# Redesigning a Minibinder Against an AraC Effector-Binding Domain

The target is an AraC effector-binding domain-containing protein from Campylobacterales.

Target sequence: MKVKYLEKFYVAGITIRTNNATELNEETAQIPELWQRYIDESIESKTFNKSNSFAMYGVYNKYEKDVNSDYDYTIGVEVTKPKNAITIEKDKYLVFSKKGEFPDVVIDTWYDVWDYFASENCEYERAYNFDFEKYENEDEVEIYISIL

Starting binder, a 66-residue minibinder: SFIEWLFKKAEGNPELQKIVEKAEEKLKKYIKKGISGSLVTNIIVFLLLLILKRNPSLRDRFLRRR

Predicted structure:
Amino acid sequence: MKVKYLEKFYVAGITIRTNNATELNEETAQIPELWQRYIDESIESKTFNKSNSFAMYGVYNKYEKDVNSDYDYTIGVEVTKPKNAITIEKDKYLVFSKKGEFPDVVIDTWYDVWDYFASENCEYERAYNFDFEKYENEDEVEIYISIL
Amino acid sequence: SFIEWLFKKAEGNPELQKIVEKAEEKLKKYIKKGISGSLVTNIIVFLLLLILKRNPSLRDRFLRRR
């Protein structure tokens, strides 16, 4: 893992407000329906001003308190203009990355995130500004965690 | 269910059906391990869309079905 500073950038897509308890229960989970909407409504092809990046993003923001409360989740792509996009402000991140097979590599990378911030001697505190998954390649994931 | 929806989207395309079959196997595996099905679904769809970005003909067939 390493520290990265990012300039402001924009992600356009669709957003839901959810929480982990809702997503753990198959009868109430919202993320699978969000994906059906993204595909059936052709959201990506209707997105203007897409960057040259092939990366796709899953963005967590607007935390009520922390990861155990309500948050917004956005799926989308990077765009070059702020209109109709979420603005991920200039910020400092702790970046966790792995190469491997999906879904294993993503699950394992999230375990690395959780293990690190659960340790008593971790050097950083989560800021809960923006956290996101960046998917650019079929065998790699990066998880960006905003830090103080 | 989401997997049934995926199979409907892949209908009539053997290559897409193989991809969805693999996705179903992985989803079942992780649900048995107690991992959220919603989390695994999210990851699988990101992978599928990355694959489709590299194969425009499959992408066009998959994305035009409603």

Every complex described here was modeled, and every verdict on binding was computed from such models; nothing was measured at the bench.

## Trial 1: V40F

The change replaced Val40, in the binder's third helix, with phenylalanine. The valine had rested against the target's Pro103.

Carrying V40F, the binder was predicted to form a far weaker interaction with the target than the starting design did, so the start remained the current lead. The model gave no trustworthy placement for the new side chain, so its contacts are unknown. Phenylalanine is much bulkier than valine, and the likely reason is that this spot beside Pro103 had no room for it.

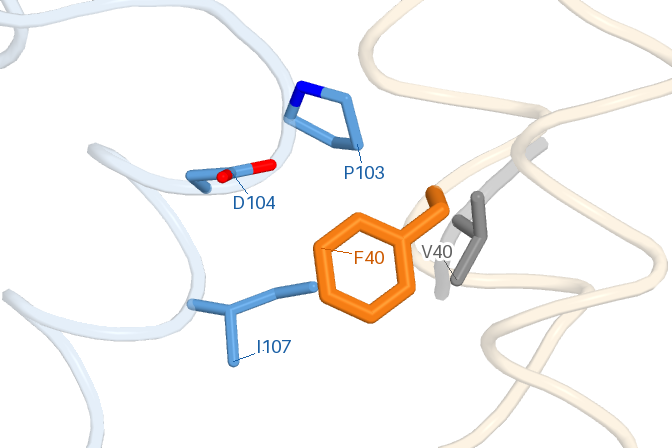
Close-up of V40F laid onto the earlier design's pose, with the old side chain in gray, the new one in orange and the target's Pro103, Asp104 and Ile107 in blue. These views use one predicted model apiece and draw its polar contacts as dashes; the description keeps to bonds found in a majority of the models.

## Trial 2: S38I

The change put isoleucine in place of Ser38, near the start of the binder's third helix. The serine had hydrogen-bonded to the target's Glu23 and sat against it.

Following S38I, the binder was expected to hold the target much less tightly, and the current lead stood. Isoleucine's position could not be modeled with confidence. Its side chain cannot hydrogen-bond, so the probable cost was a polar partner for the charged Glu23.

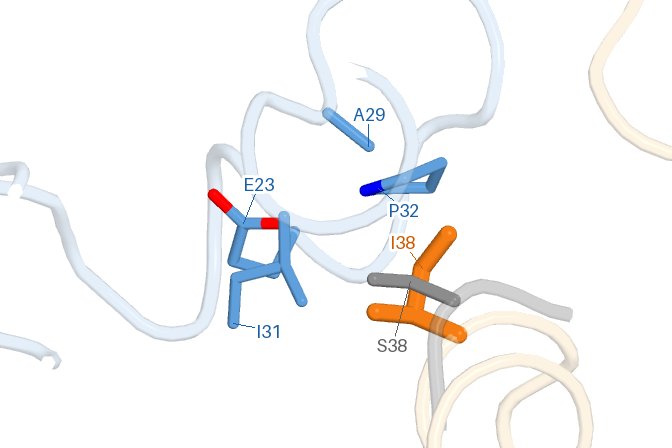
Close-up of S38I, showing the target's Glu23, Ala29, Ile31 and Pro32.

## Trial 3: F46Y

The change added a single hydroxyl group to Phe46, in the third helix. The phenylalanine ring had lain against the target's Trp35, Met56, Tyr57 and Tyr135.

The F46Y variant was predicted to bind the target far worse, and the lead did not change. Yet the tyrosine kept its contacts with Trp35, Met56 and Tyr135, and its side chain gained hydrogen bonds to the target's backbone at Tyr57 and Gly58. Elsewhere, the binder's Asn42 lost its packing on Tyr73 and its Leu47 lost Glu138. One plausible reading is that placing a polar hydroxyl in a largely apolar, aromatic pocket cost more than the new hydrogen bonds returned.

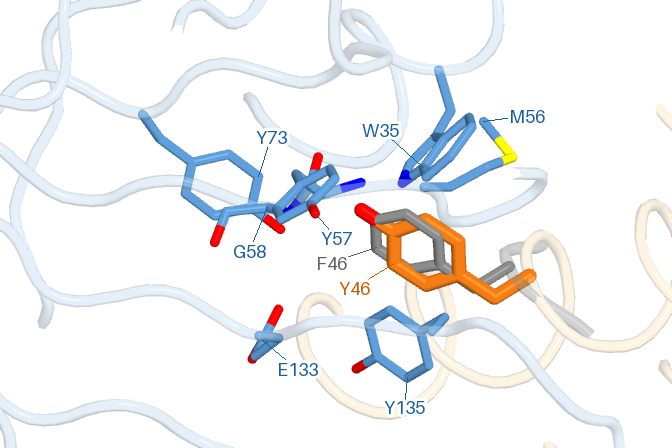
Close-up of F46Y, showing the target's Trp35, Met56, Tyr57, Gly58, Tyr73, Glu133 and Tyr135.

## Trial 4: L50V and K53Q

Two changes were made together in the third helix. Leu50 had packed against the target's Tyr135, Glu136 and Glu138, while the side chain of Lys53 had hydrogen-bonded to the backbone of the target's Phe54 and lain along that residue.

Versus the current lead, L50V with K53Q was predicted to bind far worse, so the pair was dropped. Neither new side chain could be placed reliably. Valine is shorter than leucine, and glutamine is shorter than lysine and uncharged, so lost reach may have contributed at either position; the trial cannot separate them.

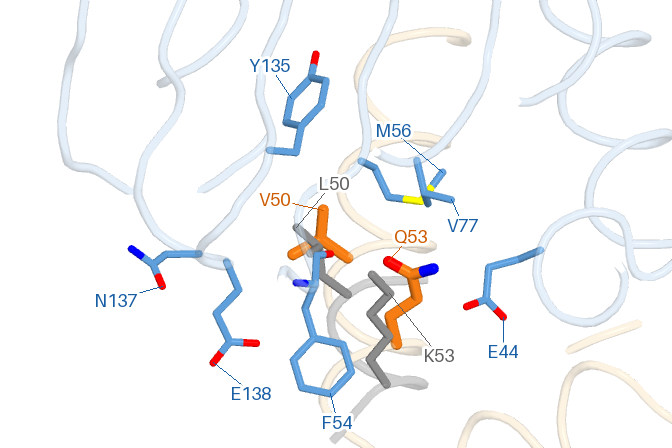
Close-up of L50V and K53Q, showing the target's Glu44, Phe54, Met56, Val77, Tyr135, Asn137 and Glu138.

## Trial 5: T41V

The change swapped Thr41, in the third helix, for valine, which has a similar size and shape but no hydroxyl. The threonine had packed on the target's Pro32.

The complex formed by the target and the binder bearing T41V was predicted to be tighter than with the current lead, and T41V was carried forward. Valine kept the same contact with Pro32. An apolar side chain probably suits the apolar proline better than one with a hydroxyl.

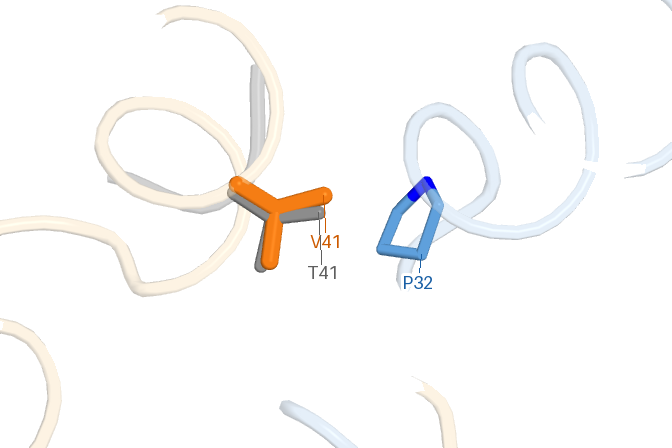
Close-up of T41V, showing the target's Pro32.

## Trial 6: F2Y, Y30M and V45I

Three changes were made at once, one in each of the binder's first three helices. Phe2 had packed on the target's Pro32 and Gln36. Tyr30 had hydrogen-bonded to Asp104 and packed on Pro103, Asp104 and Ile107. Val45 had rested on Trp35.

In the variant with F2Y, Y30M and V45I, recognition of the target was predicted to be much poorer, and the T41V design remained the current lead. No reliable contacts emerged for any of the three new residues. Methionine cannot replace the hydrogen bond that Tyr30 made to Asp104, which may be part of the loss, but the blame cannot be divided among the changes.

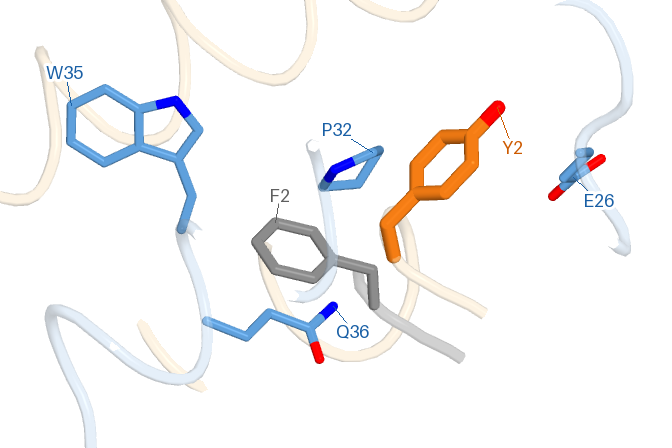
Close-up of F2Y, showing the target's Glu26, Pro32, Trp35 and Gln36.

## Trial 7: N42W

The change introduced a large aromatic residue at Asn42, in the third helix. The asparagine had hydrogen-bonded to the target's Trp35, Tyr73 and Glu133, and had packed on Ile31 and Tyr73.

Carrying N42W, the binder was predicted to interact far more weakly with the target than the current lead did, and the change was set aside. The tryptophan still touched Ile31 and Tyr73, but all three hydrogen bonds were gone. The binder's Ser38 also lost its hydrogen bond to Glu23, although Lys53 gained a salt bridge with Glu44. The lost polar contacts probably outweighed anything the larger surface offered.

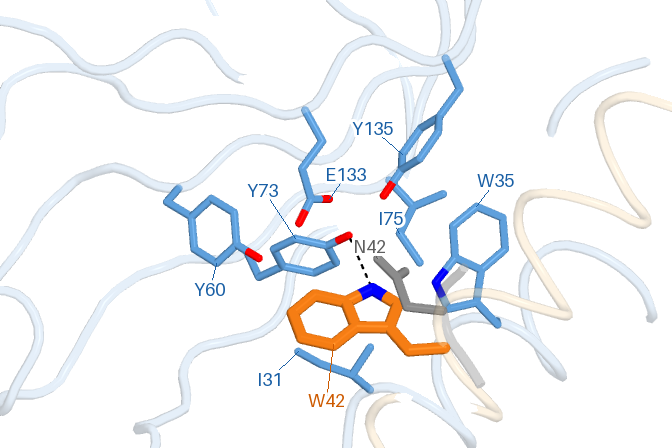
Close-up of N42W, showing the target's Ile31, Trp35, Tyr60, Tyr73, Ile75, Glu133 and Tyr135.

## Trial 8: V45T and R66K

This trial paired a change in the third helix with one at the binder's last residue. Val45 had packed on the target's Trp35, and Arg66 had made only marginal contact with Asp40.

Following V45T and R66K, the binder was expected to hold the target more tightly, and both changes joined the current lead. Thr45 still packed on Trp35, while Lys66 had no lasting contact. Around them, Phe46 gained Ile75, Leu49 gained Tyr38, and the Lys53 side chain hydrogen-bonded to the backbone of Phe54; in exchange, Ile35 lost Tyr111 and Leu50 lost Met56. These mixed shifts do not clearly explain the gain, nor show which change produced it.

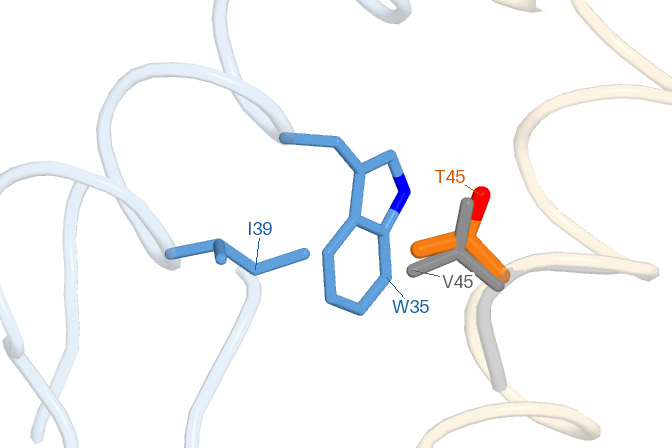
Close-up of V45T, showing the target's Trp35 and Ile39.

## Trial 9: I43N and L47D

Both changes put polar side chains where the third helix had apolar ones. Ile43 had packed on the target's Phe102, Pro103, Val106 and Ile107, and Leu47 on Phe102 and Glu138.

The variant with I43N and L47D was predicted to bind the target far worse, leaving the lead as it was. Neither new side chain had a dependable position. The likely problem is that polar asparagine and charged aspartate are poor company for this apolar patch, and aspartate would also sit near the like-charged Glu138.

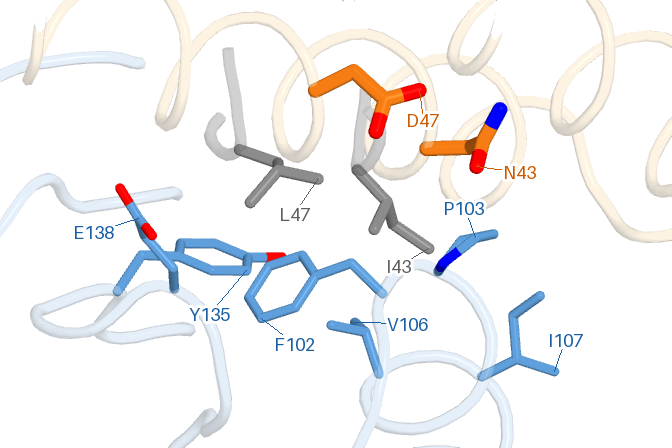
Close-up of I43N and L47D laid onto the earlier design's pose, showing the target's Phe102, Pro103, Val106, Ile107, Tyr135 and Glu138.

## Trial 10: S38L and R64T

Ser38, again hydrogen-bonded to the target's Glu23 and packed against it, became leucine. In the fourth helix, Arg64, which had no lasting contact with the target, became threonine.

Versus the current lead, S38L with R64T was predicted to bind far worse, and neither change was kept. The model could not fix either new residue in place. Leucine, like the isoleucine tried earlier here, cannot hydrogen-bond to Glu23 through its side chain, which is the likelier source of the loss, though R64T was not tested alone.

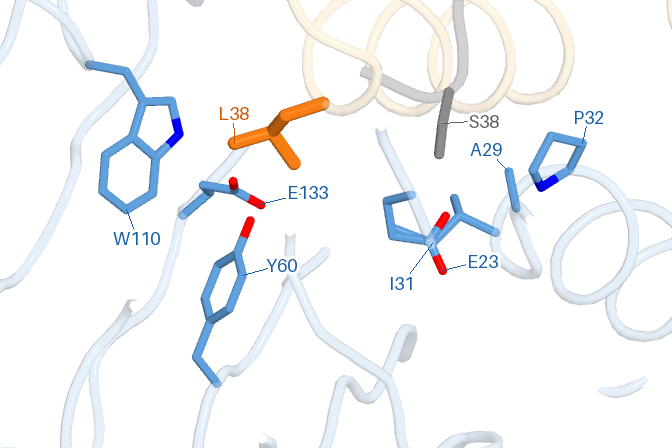
Close-up of S38L laid onto the earlier design's pose, showing the target's Glu23, Ala29, Ile31, Pro32, Tyr60, Trp110 and Glu133.

## Trial 11: L47F, L49A and F62Y

Three apolar contact residues were changed together. In the third helix, Leu47 had packed on the target's Phe102 and Glu138, and Leu49 on Trp35, Tyr38 and Met56. In the fourth, Phe62 had packed on Ile39.

The complex formed by the target and the binder bearing L47F, L49A and F62Y was predicted to be far looser than with the current lead, which therefore stood. None of the new contacts could be assigned. Alanine is too small to fill leucine's space beside Trp35 and Met56, a probable contributor, but the three effects remain entangled.

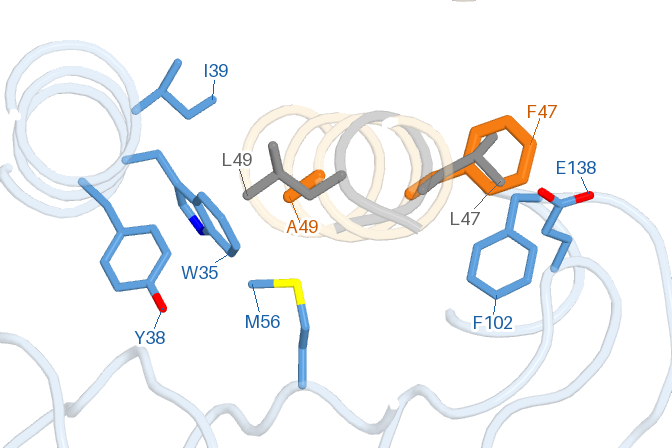
Close-up of L49A and L47F, showing the target's Trp35, Tyr38, Ile39, Met56, Phe102 and Glu138.

## Trial 12: F2I

The change replaced Phe2, in the first helix, with isoleucine. The phenylalanine had packed on the target's Pro32, Trp35 and Gln36.

In the F2I variant, recognition of the target was predicted to be much poorer, and Phe2 was retained. The isoleucine had no reliably modeled pose. It is apolar too, but smaller and without an aromatic ring, so it probably covered Pro32 and Trp35 less well.

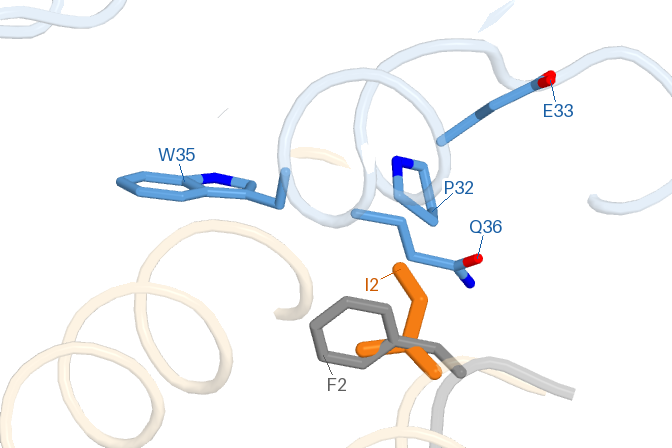
Close-up of F2I laid onto the earlier design's pose, showing the target's Pro32, Glu33, Trp35 and Gln36.

## Trial 13: G37Y, N42S and R65N

Three changes were combined. Gly37, at the start of the third helix, had no lasting contact with the target, and neither did Arg65 near the binder's end. Asn42 had hydrogen-bonded to Trp35 and Tyr73 and packed on Ile31 and Tyr73.

Carrying G37Y, N42S and R65N, the binder was predicted to form a stronger interaction with the target than the current lead did, and all three changes were carried forward. Tyr37 packed on Asn25, Glu26 and Pro32, and its backbone hydrogen-bonded to that of Leu24. Ser42 kept a hydrogen bond to Trp35 but gave up Tyr73; Asn65 touched nothing steadily. The new surface contributed by Tyr37 is the most visible gain, though no single change can be credited.

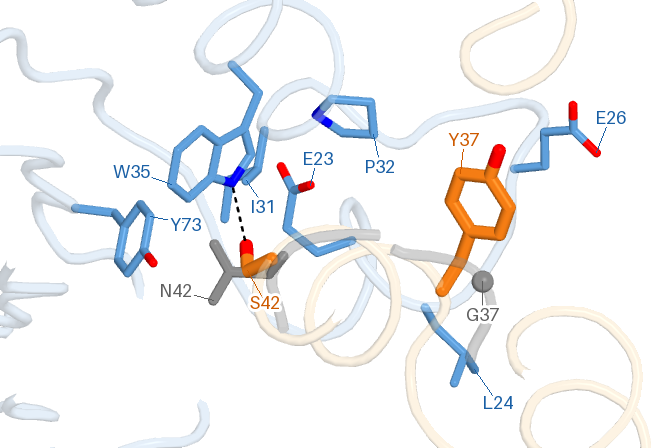
Close-up of N42S and G37Y, showing the target's Glu23, Leu24, Glu26, Ile31, Pro32, Trp35 and Tyr73.

## Trial 14: L49M, L50M and I51K

Three neighbors in the third helix were changed. Leu49 had packed on the target's Trp35, Ile39 and Met56; Leu50 on Met56, Phe102, Tyr135, Asn137 and Glu138; Ile51 had only grazed Glu138.

Following L49M, L50M and I51K, the binder was expected to hold the target about as tightly as the current lead, which was kept. Met49 preserved its predecessor's contacts. Met50 lost Phe102 and Tyr135 but reached Glu136, and Lys51 formed a salt bridge with Glu138. Methionine is flexible, apolar and close to leucine in size, which may be why the interface tolerated the set.

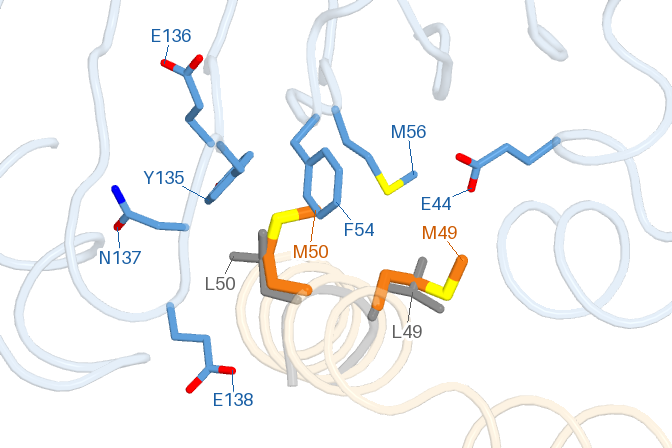
Close-up of L50M and L49M, showing the target's Glu44, Phe54, Met56, Tyr135, Glu136, Asn137 and Glu138.

## Trial 15: Y37F, L50M and I51V

Again three changes fell in the third helix. Tyr37 had packed on the target's Asn25, Glu26 and Pro32, with a backbone hydrogen bond to Leu24. Leu50 had its broad apolar contacts around Met56 and Phe102, and Ile51 its slight touch on Glu138.

The variant with Y37F, L50M and I51V was predicted to bind the target about as well, so the current lead was again retained. Phe37 kept every contact of the tyrosine and added a backbone hydrogen bond to Glu23. Met50 matched leucine's contacts, and Val51 packed on Glu138. Tyrosine's hydroxyl had made no hydrogen bond to the target, which fits the small effect of removing it.

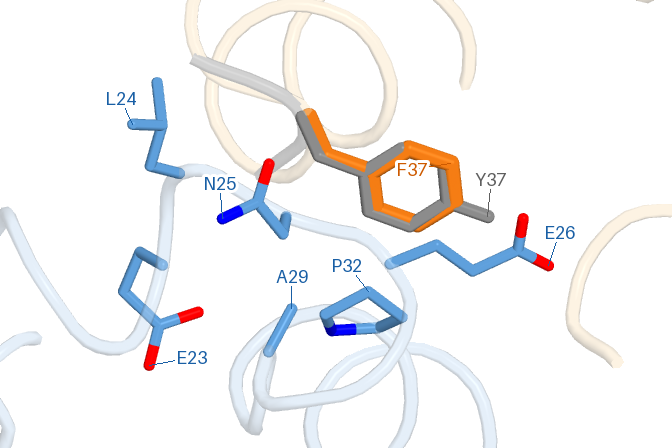
Close-up of Y37F, showing the target's Glu23, Leu24, Asn25, Glu26, Ala29 and Pro32.

## Trial 16: I35D, L50W and K66R

The changes were spread across a loop, the third helix and the binder's end. Ile35 had packed on the target's Ile107 and Tyr111, Leu50 on Met56, Phe102, Tyr135, Asn137 and Glu138, and Lys66 had only brushed Asp40.

Versus the current lead, I35D, L50W and K66R together were predicted to bind worse, a plain loss rather than a large one, and they were not adopted. Asp35 hydrogen-bonded to Tyr111 and still touched Ile107. Trp50 lost Met56, Phe102 and Tyr135, and Arg66 held no steady contact. The binder's Lys26 also lost its salt bridge with Asp104. Tryptophan's bulk may have fitted poorly where leucine and methionine had been accommodated, but the changes were not tested separately.

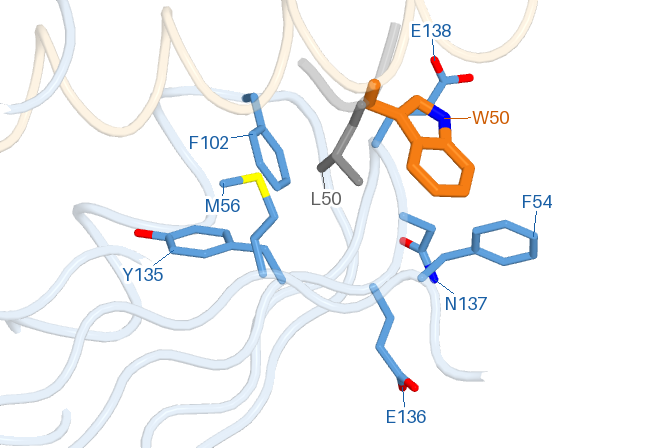
Close-up of L50W, showing the target's Phe54, Met56, Phe102, Tyr135, Glu136, Asn137 and Glu138.

## The best design

The overall best was the design from trial 13, carrying T41V, V45T, R66K, G37Y, N42S and R65N. It was predicted to bind far better than the start.

Final binder: SFIEWLFKKAEGNPELQKIVEKAEEKLKKYIKKGISYSLVVSIITFLLLLILKRNPSLRDRFLRNK

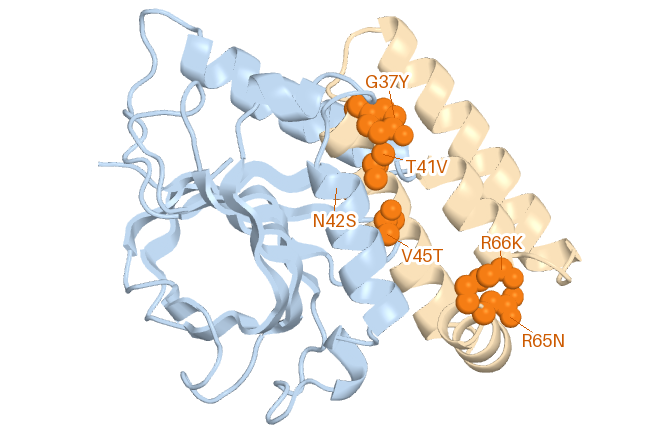
The whole final complex, with the target in pale blue, the binder in pale orange and the side chains that differ from the start as orange spheres.

## What this target wants from a binder

The predictions favor a third helix that presents mostly apolar side chains, with polar ones at a few exact points. Phe46 belongs against Trp35, Met56 and Tyr135, and even one added hydroxyl was costly. Ile43 and Leu47 cover the patch around Phe102 and Pro103, where polar replacements fared badly as a pair. Position 40 should stay small, and position 41 favors valine against Pro32.

Leucine suits positions 49 and 50, and methionine appears acceptable at both. Shorter or much bulkier residues there appeared only in losing combinations, so the warning against them is tentative.

Position 38 calls for serine facing Glu23; both branched apolar replacements lost heavily, one of them alone. Position 42 favors a small polar residue that can hydrogen-bond to Trp35, not tryptophan. Threonine at 45 and an aromatic residue at 37 look favorable, though each arrived with other changes. In the first helix, Phe2 should remain to cover Pro32 and Trp35.

Lysines at 9 and 26 and arginine at 54 pair with the target's acidic Asp40, Asp104 and Glu138. These positions were never varied, so their importance is inferred from charge and contacts alone. The safest course the predictions suggest is to preserve the apolar core and the serine at 38, and to explore the edges, such as position 51, where changes were tolerated.